# Mutating an antibody Fv against a Blastochloris viridis DUF3892 protein

The binder covers a surface of the DUF3892 domain-containing protein from Blastochloris viridis made up of a helix, the loop after it, neighbouring strands and the N-terminus.

Target sequence: MAEYQVTHIRLSNGTTHQHITQLAIGGQWYTRQQVVDFIRSGHSFYTQVYGGSKTYLKVVDATPPYVQTFANNTPTDNLLSLPKAA

Starting antibody Fv: VH: EVQLLESGGGLEQPGGSLRLSCVVSGFTLSDYDVNWVRQAPGKGLEWVAIIFVINGAKYHADSVKGRFTISRDDSKNTLFLQMNNLRAEDTAVYYCTTREVKHSPEYRVFWGQGTLVTVSS VL: DIVMTQSPLSLPVSPGEPASISCRSTQSLQNPDNNVLDWYLQKPGQSPQLLIYLASNRASGVPDRFSGSGSGTYFTLKISRVEAEDFGVYYCVQIKEPPYTFGQGTKLEIK

Here is the predicted structure of the unmutated complex.
């Protein structure tokens, strides 16, 4: 598996992690469900601010499932703090 | 219904080249991580190269880096291994293998039957 | 590179006996919540077949006498009662990061 940096997000109808609909990786856009499927298949995704440490995405089992960053098993807002693209 | 068919193996001399093909049917190759794995006679399995679904990133084993190149043609549902500057230690059965990356009821992995490459002076 | 070490390398068993094969990695295989290690069986003259994925999940069609366990750097494949079709060479492989690396193989053979 590889380890991938998420650089941008897209949101619909809100401002929480559940409203993230797409994630950008290497200049390509993936749906939330695609990223959930990638994580469940063993791939790893992270956010990293310039000069900072990596903060990894985990699947939150909800209906529908979504993704959120965690540090030391504590949820963080690093993913929501990414640039939002059109 | 799923098939992975390797071809292009054979006898070659050190310093020679071969191009392996793996024709895939029964699924769309671009939805899978795709690998070459080899097995020298009487030896274990050795990973050779991968193309990831995500961004099409490619990686090669250090033992083949600069000599072998993995590639694919999604319009033909075919995976390739270009093998240049062959060495005796490259003698092996070469398998193509694919791993599904999206969540499904089951985690699917497929292997071909292999193609033999013999490098002998 | 992550080195995978299997033990034992040869395991003679009689049908009906249990079998246990271990696999140790030089680095943790967590990524971040999955243990990205697979188990394969290669029967004589055949391609490898997936048995266990992500350390503990049985692949489709694999009998429930096969189980995988472990986390981090130490993993075990168990067969509760060995059957005639189970003989062959078992491999673990780490798929956390390239280069993917296999264990040396464990030959399960008739006692």
């Amino acid at each position: 598996m590889a380890e991938y940096q998420v650089t941008h997000i897209r949101l619909s109808n809100g401002t929480t992690h559940q409203h993230i609909t797409q994630l950008a990786i290497g200049g390509q856009w993936y749906t939330r469900q695609q990223v959930v499927d990638f994580i469940r298949s063993g791939h790893s995704f992270y956010t990293q601010v310039y000069g900072g440490s990596k903060t990894y995405l985990k699947v939150v089992d909800a209906t529908p499932p979504y993704v959120q960053t965690f540090a030391n098993n504590t949820p963080t807002d690093n993913l929501l703090s990414l640039p939002k693209a059109a | 219904e799923v098939q992975l068919l390797e071809s292009g193996g054979g006898l070659e001399q050190p310093g020679g080249s071969l191009r392996l093909s793996c024709v895939v049917s029964g699924f769309t190759l671009s939805d899978y991580d795709v690998n070459w794995v080899r097995q020298a006679p009487g030896k274990g399995l050795e990973w050779v190269a991968i193309i990831f679904v995500i961004n099409g990133a490619k990686y090669h084993a250090d033992s083949v880096k600069g000599r072998f190149t993995i590639s694919r043609d999604d319009s033909k549902n075919t995976l390739f291994l270009q093998m240049n500057n062959l060495r005796a230690e490259d003698t092996a059965v070469y398998y193509c293998t694919t791993r599904e990356v999206k969540h499904s009821p089951e985690y699917r992995v497929f292997w071909g039957q292999g193609t033999l490459v013999t490098v002998s002076s | 590179d992550i080195v995978m070490t299997q033990s034992p390398l040869s395991l003679p068993v009689s049908p009906g006996e249990p079998a246990s094969i271990s696999c140790r990695s030089t680095q943790s295989l967590q990524n971040p919540d999955n243990n990205v290690l697979d188990w394969y069986l290669q029967k004589p003259g055949q391609s490898p077949q997936l048995l266990i994925y992500l350390a503990s999940n049985r692949a489709s069609g694999v009998p429930d006498r096969f189980s995988g366990s472990g986390s981090g750097t130490y993993f075990t494949l168990k067969i509760s009662r060995v059957e005639a079709e189970d003989f062959g060479v078992y491999y673990c492989v780490q798929i956390k990061e390239p280069p993917y690396t296999f264990g040396q193989g464990t030959k399960l053979e008739i006692k």

Binder residues carry the prefix H: (heavy chain) or L: (light chain), and target residues carry none. Numbering is sequential along each chain and follows no antibody scheme. All structures and effects on binding are computed predictions, not measurements. Each mutant is built on, and compared with, the best design so far, called the reference.

## 1. H:Arg99 to Ser and H:Tyr107 to Lys

These mutations reduce predicted binding. In the reference, H:Arg99 lies against Met1 and hydrogen-bonds to the Ser41 backbone, while H:Tyr107 grazes both. The mutant cannot be placed reliably, but serine is probably too short to replace the arginine.

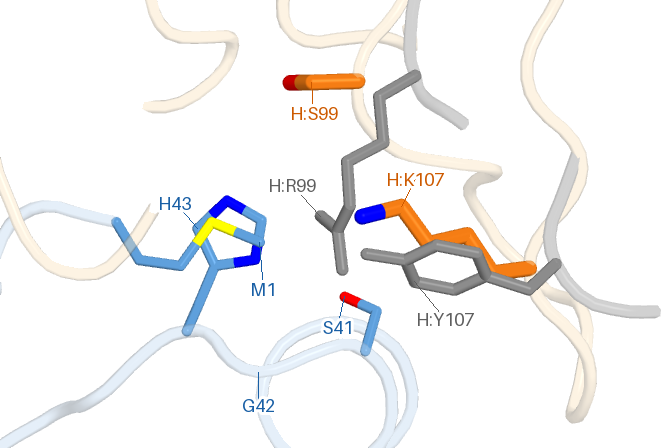
H:Arg99 to Ser and H:Tyr107 to Lys near Met1 and Ser41, with old side chains gray, new ones orange and target residues blue. Each close-up shows one of several predicted models, with close polar atoms joined by dashes; the discussion ignores those that don't recur across predictions.

## 2. H:Ile54 to Asp and L:Pro32 to Gly

The modelled interaction suffers badly. H:Ile54 sits among Tyr4, Tyr30, Phe38, His43 and Phe45, and L:Pro32 rests on Tyr56. No dependable pose emerges for the mutant. Burying a carboxylate among aromatic rings is likely costly, and glycine may also loosen CDR-L1.

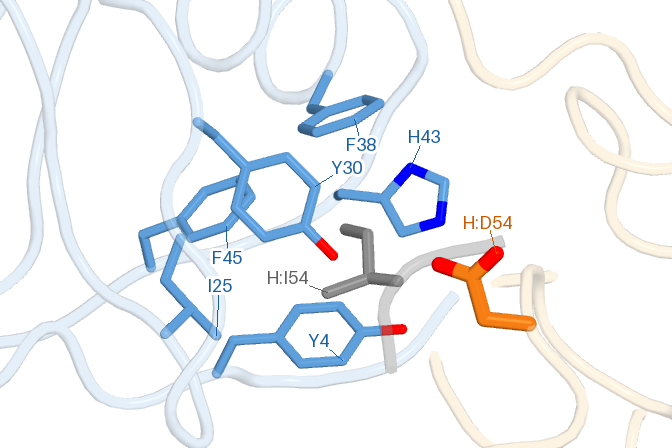
H:Ile54 to Asp, overlaid on the reference pose, among Tyr4, Tyr30, Phe38 and Phe45.

## 3. H:Val101 to Pro and H:His103 to Leu

Predicted binding goes down. H:Val101 contacts Phe38 and His43 and hydrogen-bonds through its backbone to Ser41, while H:His103 meets Asp37 and Arg40. Proline may distort this stretch of CDR-H3, although the mutant's placement is too uncertain to tell.

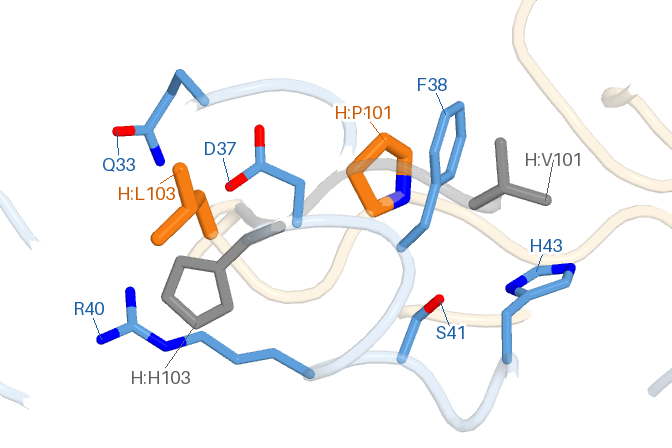
H:Val101 to Pro and H:His103 to Leu beside Asp37, Phe38, Arg40 and Ser41.

## 4. H:Arg99 to Asp and L:Tyr100 to Ala

This mutant is predicted to bind less strongly than the reference. The original residues hydrogen-bond to the backbone of Ser41 and Met1, respectively. The new pose is unresolved, but neither shorter side chain seems able to supply the same bond.

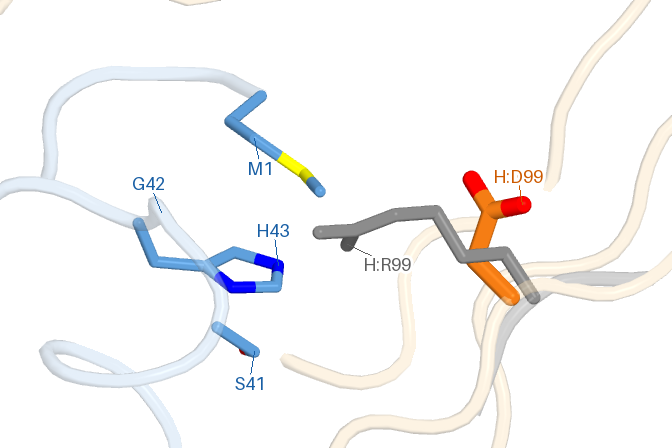
H:Arg99 to Asp near Met1, Ser41, Gly42 and His43.

## 5. H:Phe52 to Ser and H:Glu100 to Gly

The pair makes the Fv a better predicted binder. H:Ser52 trades ring contacts with Met1 and Ala2 for a hydrogen bond to Tyr4, while position H:100 only brushes Ser41 before and after. H:Val53 gains contact with Phe38, H:Asn55 with Gly26 and L:Leu54 with Ser41, although H:Val101 leaves His43. Either mutation could let the loops resettle, and both enter the reference.

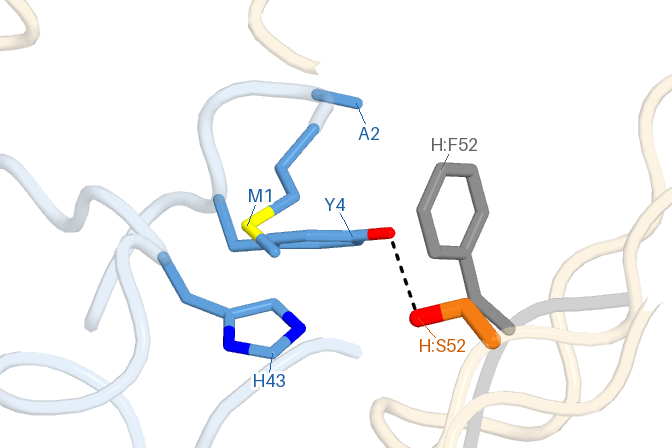
H:Phe52 to Ser near Met1, Ala2, Tyr4 and His43.

## 6. H:Tyr107 to Asp and L:Pro32 to His

Computed binding moves downward. L:His32 hydrogen-bonds to Ser44 and leans on Tyr56, both of which the proline only skims. However, H:Asp107 gives up the tyrosine's contact with Ser41, and H:Arg99 leaves Met1. The loss at Ser41 may outweigh the light-chain gains.

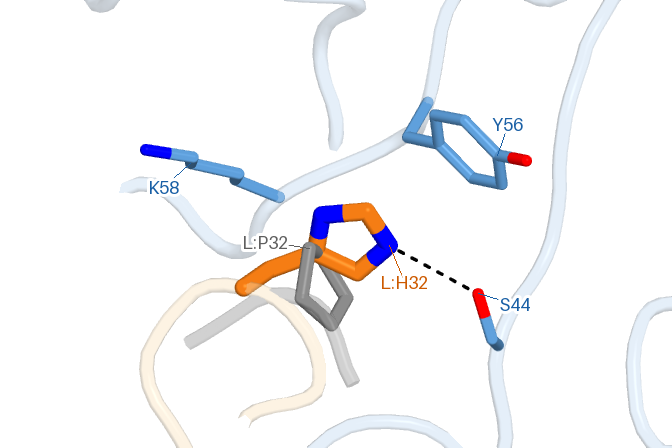
L:Pro32 to His beside Ser44, Tyr56 and Lys58.

## 7. H:Ile54 to Leu and H:Arg99 to Thr

The effect is a sharp cut in predicted binding. Leucine still occupies the aromatic pocket, but threonine loses the bond to Ser41 and scarcely reaches Met1. H:Val101 also parts from Phe38, and H:His103 from Arg40. This suggests that the arginine supports CDR-H3, though the leucine may share responsibility.

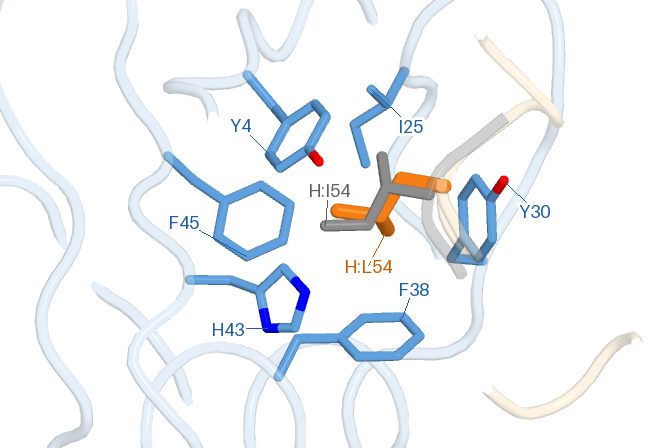
H:Ile54 to Leu among Tyr4, Tyr30, Phe38 and Phe45.

## 8. H:His103 to Trp and L:Asn34 to Phe

The predicted interaction suffers greatly. Tryptophan keeps the contact with Arg40, while phenylalanine lies against Ile39 and Arg40 but cannot make asparagine's hydrogen bond to the Ile39 backbone. L:Tyr100 also loses its bond to Met1. Added bulk appears a poor substitute for these polar contacts.

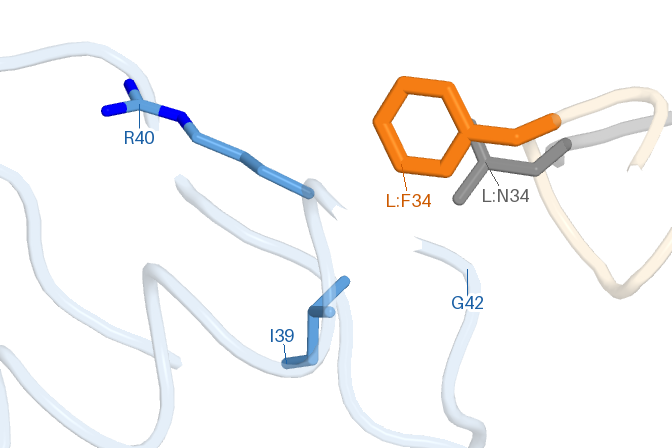
L:Asn34 to Phe beside Ile39, Arg40 and Gly42.

## 9. H:Lys102 to Tyr and H:His103 to Trp

Modelled binding drops. Position H:102 remains at the fringe of Asp37, and H:103 stays against Arg40, so the contacts do not explain the result.

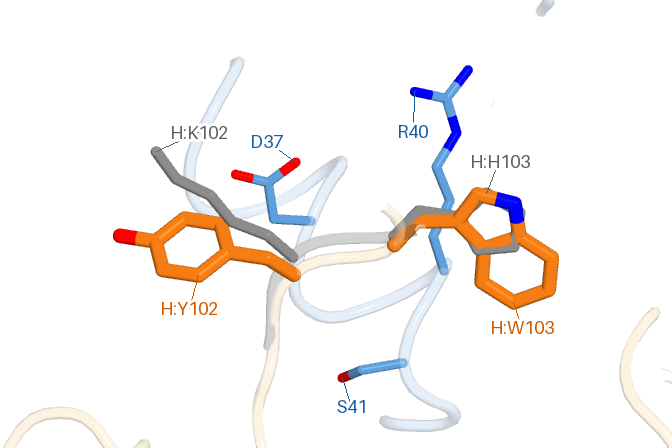
H:Lys102 to Tyr and H:His103 to Trp near Asp37, Arg40 and Ser41.

## 10. L:Pro32 to Leu and L:Glu97 to Arg

This mutant is expected to bind more weakly than the reference. Leucine reaches Tyr56 and Lys58, H:Lys102 gains contact with Asp37, and L:97 stays marginal to Met1. These gains leave the decline unexplained, although an arginine near the positively charged N-terminus could be unfavorable.

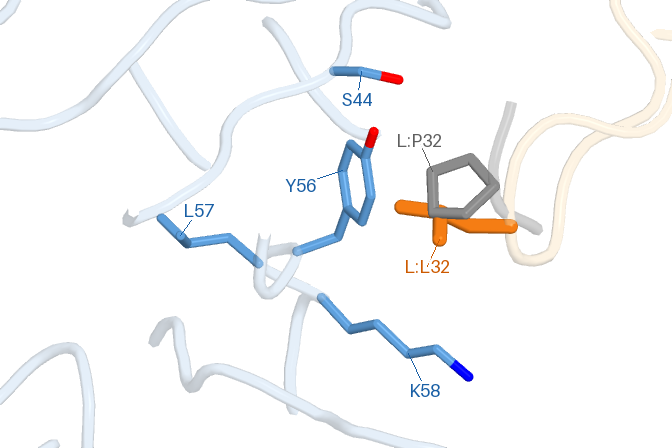
L:Pro32 to Leu beside Ser44, Tyr56 and Lys58.

## 11. H:Val53 to Thr and H:Ile54 to Lys

These mutations make the Fv a far poorer predicted binder. In the reference, H:Val53 touches Phe38 and H:Ile54 fills the aromatic pocket. The mutant has no trustworthy pose, plausibly because it brings a hydroxyl and a charge to a largely nonpolar patch.

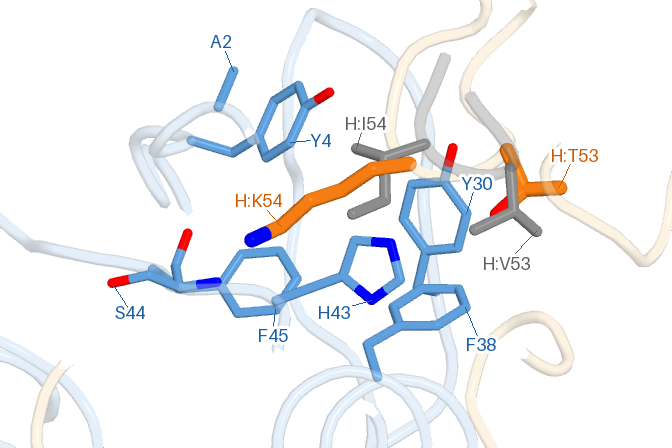
H:Val53 to Thr and H:Ile54 to Lys, overlaid on the reference pose, near Tyr4, Phe38 and Phe45.

## 12. H:Ile54 to Arg and L:Asn31 to Ser

Computed binding moves steeply downward. The mutations remove both the pocket isoleucine and the asparagine that hydrogen-bonds to Ser44 and the Gly42 backbone. The new contacts cannot be assigned, but a charged side chain again seems ill-suited to the pocket.

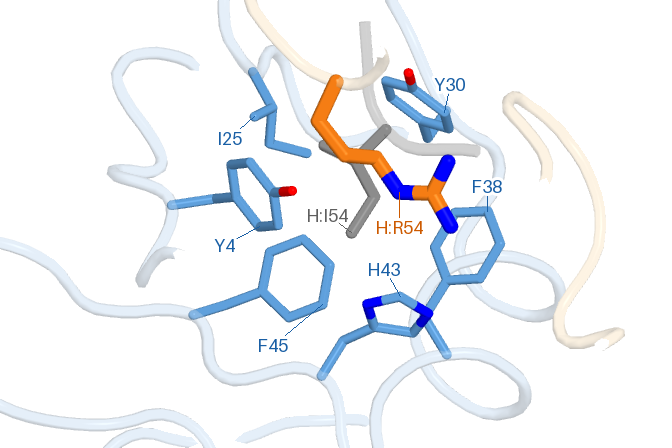
H:Ile54 to Arg among Tyr4, Tyr30, Phe38 and Phe45.

## 13. H:Asn55 to Thr and L:Asn34 to Gly

The pair greatly reduces predicted binding. Threonine touches Ile25 and keeps a backbone bond to Tyr30, but lacks asparagine's side-chain hydrogen bonds to both. Glycine loses the bond to Ile39, L:Asp33 abandons its Lys58 salt bridge for contact with Ile39, and H:His103 leaves Arg40. The polar losses probably add up.

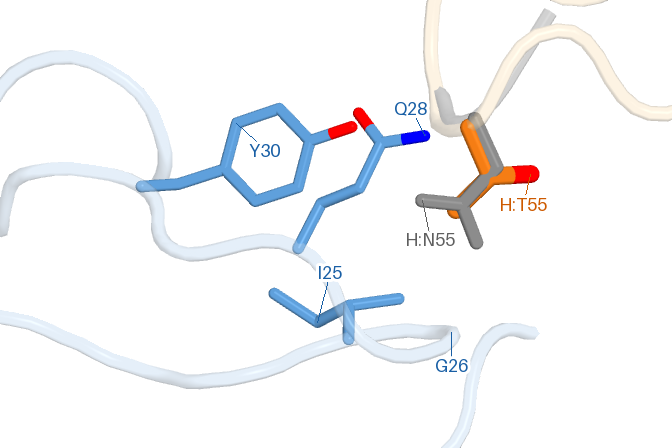
H:Asn55 to Thr beside Ile25, Gly26 and Tyr30.

## 14. H:Tyr107 to Asn and L:Val36 to Tyr

The modelled interaction suffers severely. H:Asn107 hardly reaches Ser41. L:Tyr36 stays on Gly42, but L:Asn31 loses its bond to that residue's backbone and gains one to Glu3. Crowding by the ring and thinner coverage of Ser41 may both contribute.

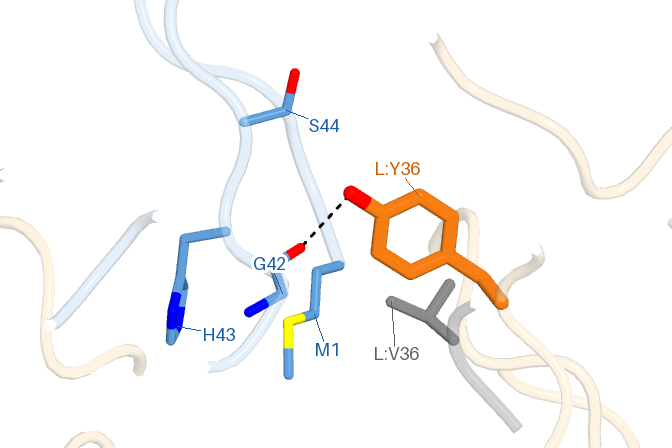
L:Val36 to Tyr near Met1, Gly42 and Ser44.

## 15. H:Pro105 to Ser and L:Val36 to Leu

Predicted binding goes up. Leucine preserves the Gly42 contact, and H:105 has no stable target contact in either form. H:Val101 now meets Asp37 and Arg40, and H:Ser104 hydrogen-bonds to Gln33, while H:Ser52 loses its bond to Tyr4, H:Asn55 leaves Gly26 and H:Arg99 leaves Met1. Removing proline may let CDR-H3 settle on the helix, but neither mutation is tested alone. Both are carried forward.

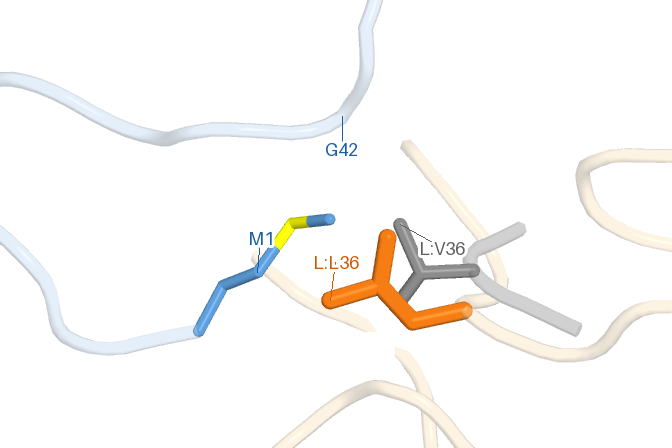
L:Val36 to Leu beside Met1 and Gly42.

## 16. H:Ser52 to Phe and H:Tyr107 to Leu

This mutant is predicted to bind more strongly than the reference, and replaces it. The restored phenylalanine covers Met1 and His43, whereas serine only grazes Tyr4 and His43. Leucine retains Ser41, H:Ile54 regains Tyr30 and H:His103 meets Gln33. H:Ser104 exchanges its bonds to Gln33, Asp37 and Arg40 for a backbone bond to Arg40. The reversion hints that the gain in mutant 5 owes more to H:Gly100 than to serine.

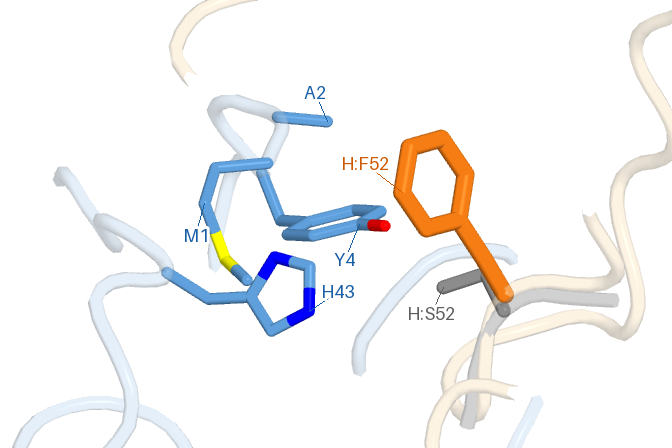
H:Ser52 to Phe near Met1, Tyr4 and His43.

## 17. H:Ile54 to Tyr and L:Leu36 to His

The mutations make the Fv a much poorer predicted binder. Tyrosine hydrogen-bonds to Tyr4, Ile25 and Gly26 but gives up Phe38, His43 and Phe45. Histidine keeps Met1 and Gly42, yet L:Asn31 loses contacts with Glu3 and Ser44, and L:Ile95 its packing with Met1. The new bonds apparently cannot compensate for a partly vacated pocket and a disturbed light chain.

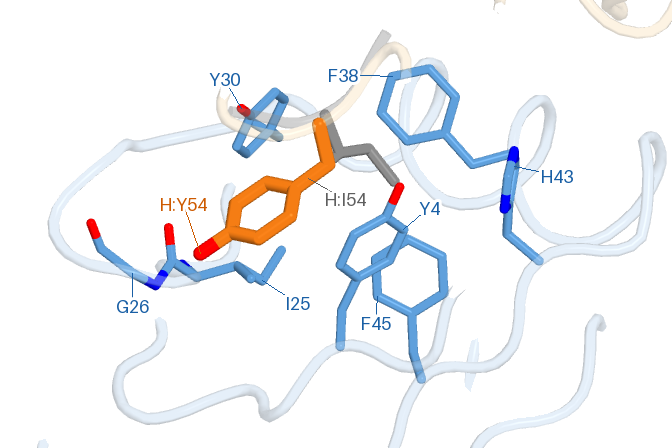
H:Ile54 to Tyr among Tyr4, Ile25, Gly26, Tyr30 and Phe38.

## 18. H:Leu107 to Ile and L:Asn31 to Arg

Computed binding moves neither clearly up nor down, and the reference stands. Isoleucine keeps the Ser41 contact. Arginine stays against Glu3, touches Ala2 and swaps hydrogen bonds with Glu3 and Ser44 for one to the Met1 backbone, while L:Leu54 leaves Gly42. Gains and losses seem to balance.

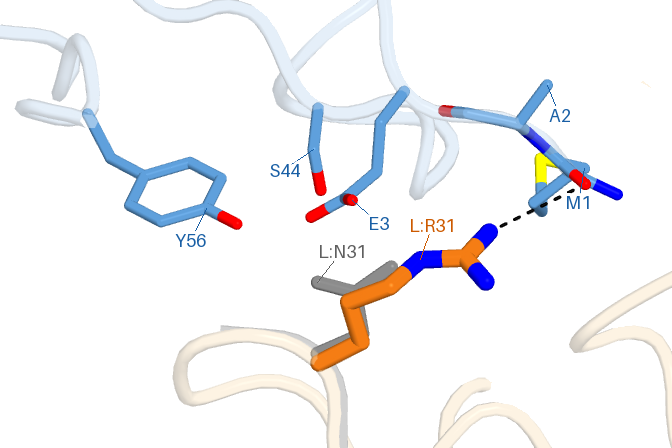
L:Asn31 to Arg near Met1, Ala2, Glu3 and Ser44.

## The best design and what the predictions favor

Mutant 16 is the best design, with a confidently modelled interface and far better predicted binding than the start. Its net mutations are H:Glu100 to Gly, H:Pro105 to Ser, H:Tyr107 to Leu and L:Val36 to Leu.

Final sequence: VH: EVQLLESGGGLEQPGGSLRLSCVVSGFTLSDYDVNWVRQAPGKGLEWVAIIFVINGAKYHADSVKGRFTISRDDSKNTLFLQMNNLRAEDTAVYYCTTRGVKHSSELRVFWGQGTLVTVSS VL: DIVMTQSPLSLPVSPGEPASISCRSTQSLQNPDNNLLDWYLQKPGQSPQLLIYLASNRASGVPDRFSGSGSGTYFTLKISRVEAEDFGVYYCVQIKEPPYTFGQGTKLEIK

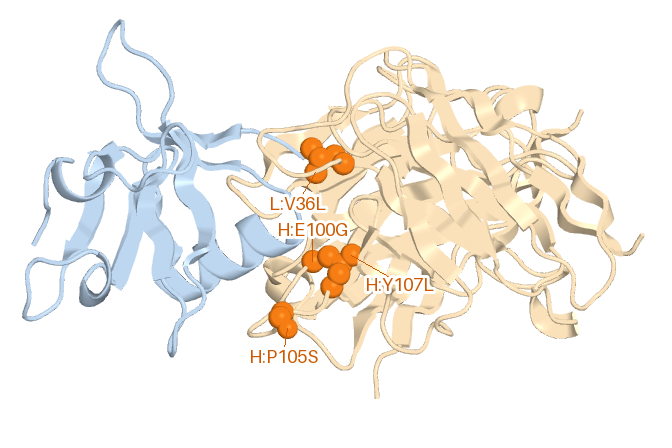
The final complex, with the target pale blue, the binder pale orange and side chains that differ from the start as orange spheres.

Because the mutations come in pairs, preferences at single positions are inferences. The predictions most consistently favor isoleucine at H:54, in the pocket formed by Tyr4, Tyr30, Phe38, His43 and Phe45, flanked by nonpolar H:Phe52 and H:Val53. Every mutant replacing it fares far worse, even the one with leucine.

Around Ser41, Gly42 and Met1, they favor arginine at H:99 and tyrosine at L:100 for hydrogen bonds to the target backbone, with medium-sized aliphatic side chains at H:107 and L:36. H:Val101 and H:His103 line the helix, perhaps helped by small residues at H:100 and H:105. H:Asp33 bonding to His43 and L:Asp33 pairing with Lys58 supply further polar anchors.

The predictions disfavor charge in the aromatic pocket, charged or small polar residues at H:107, rings at L:36, tryptophan at H:103, and replacement of the asparagines at H:55 and L:34.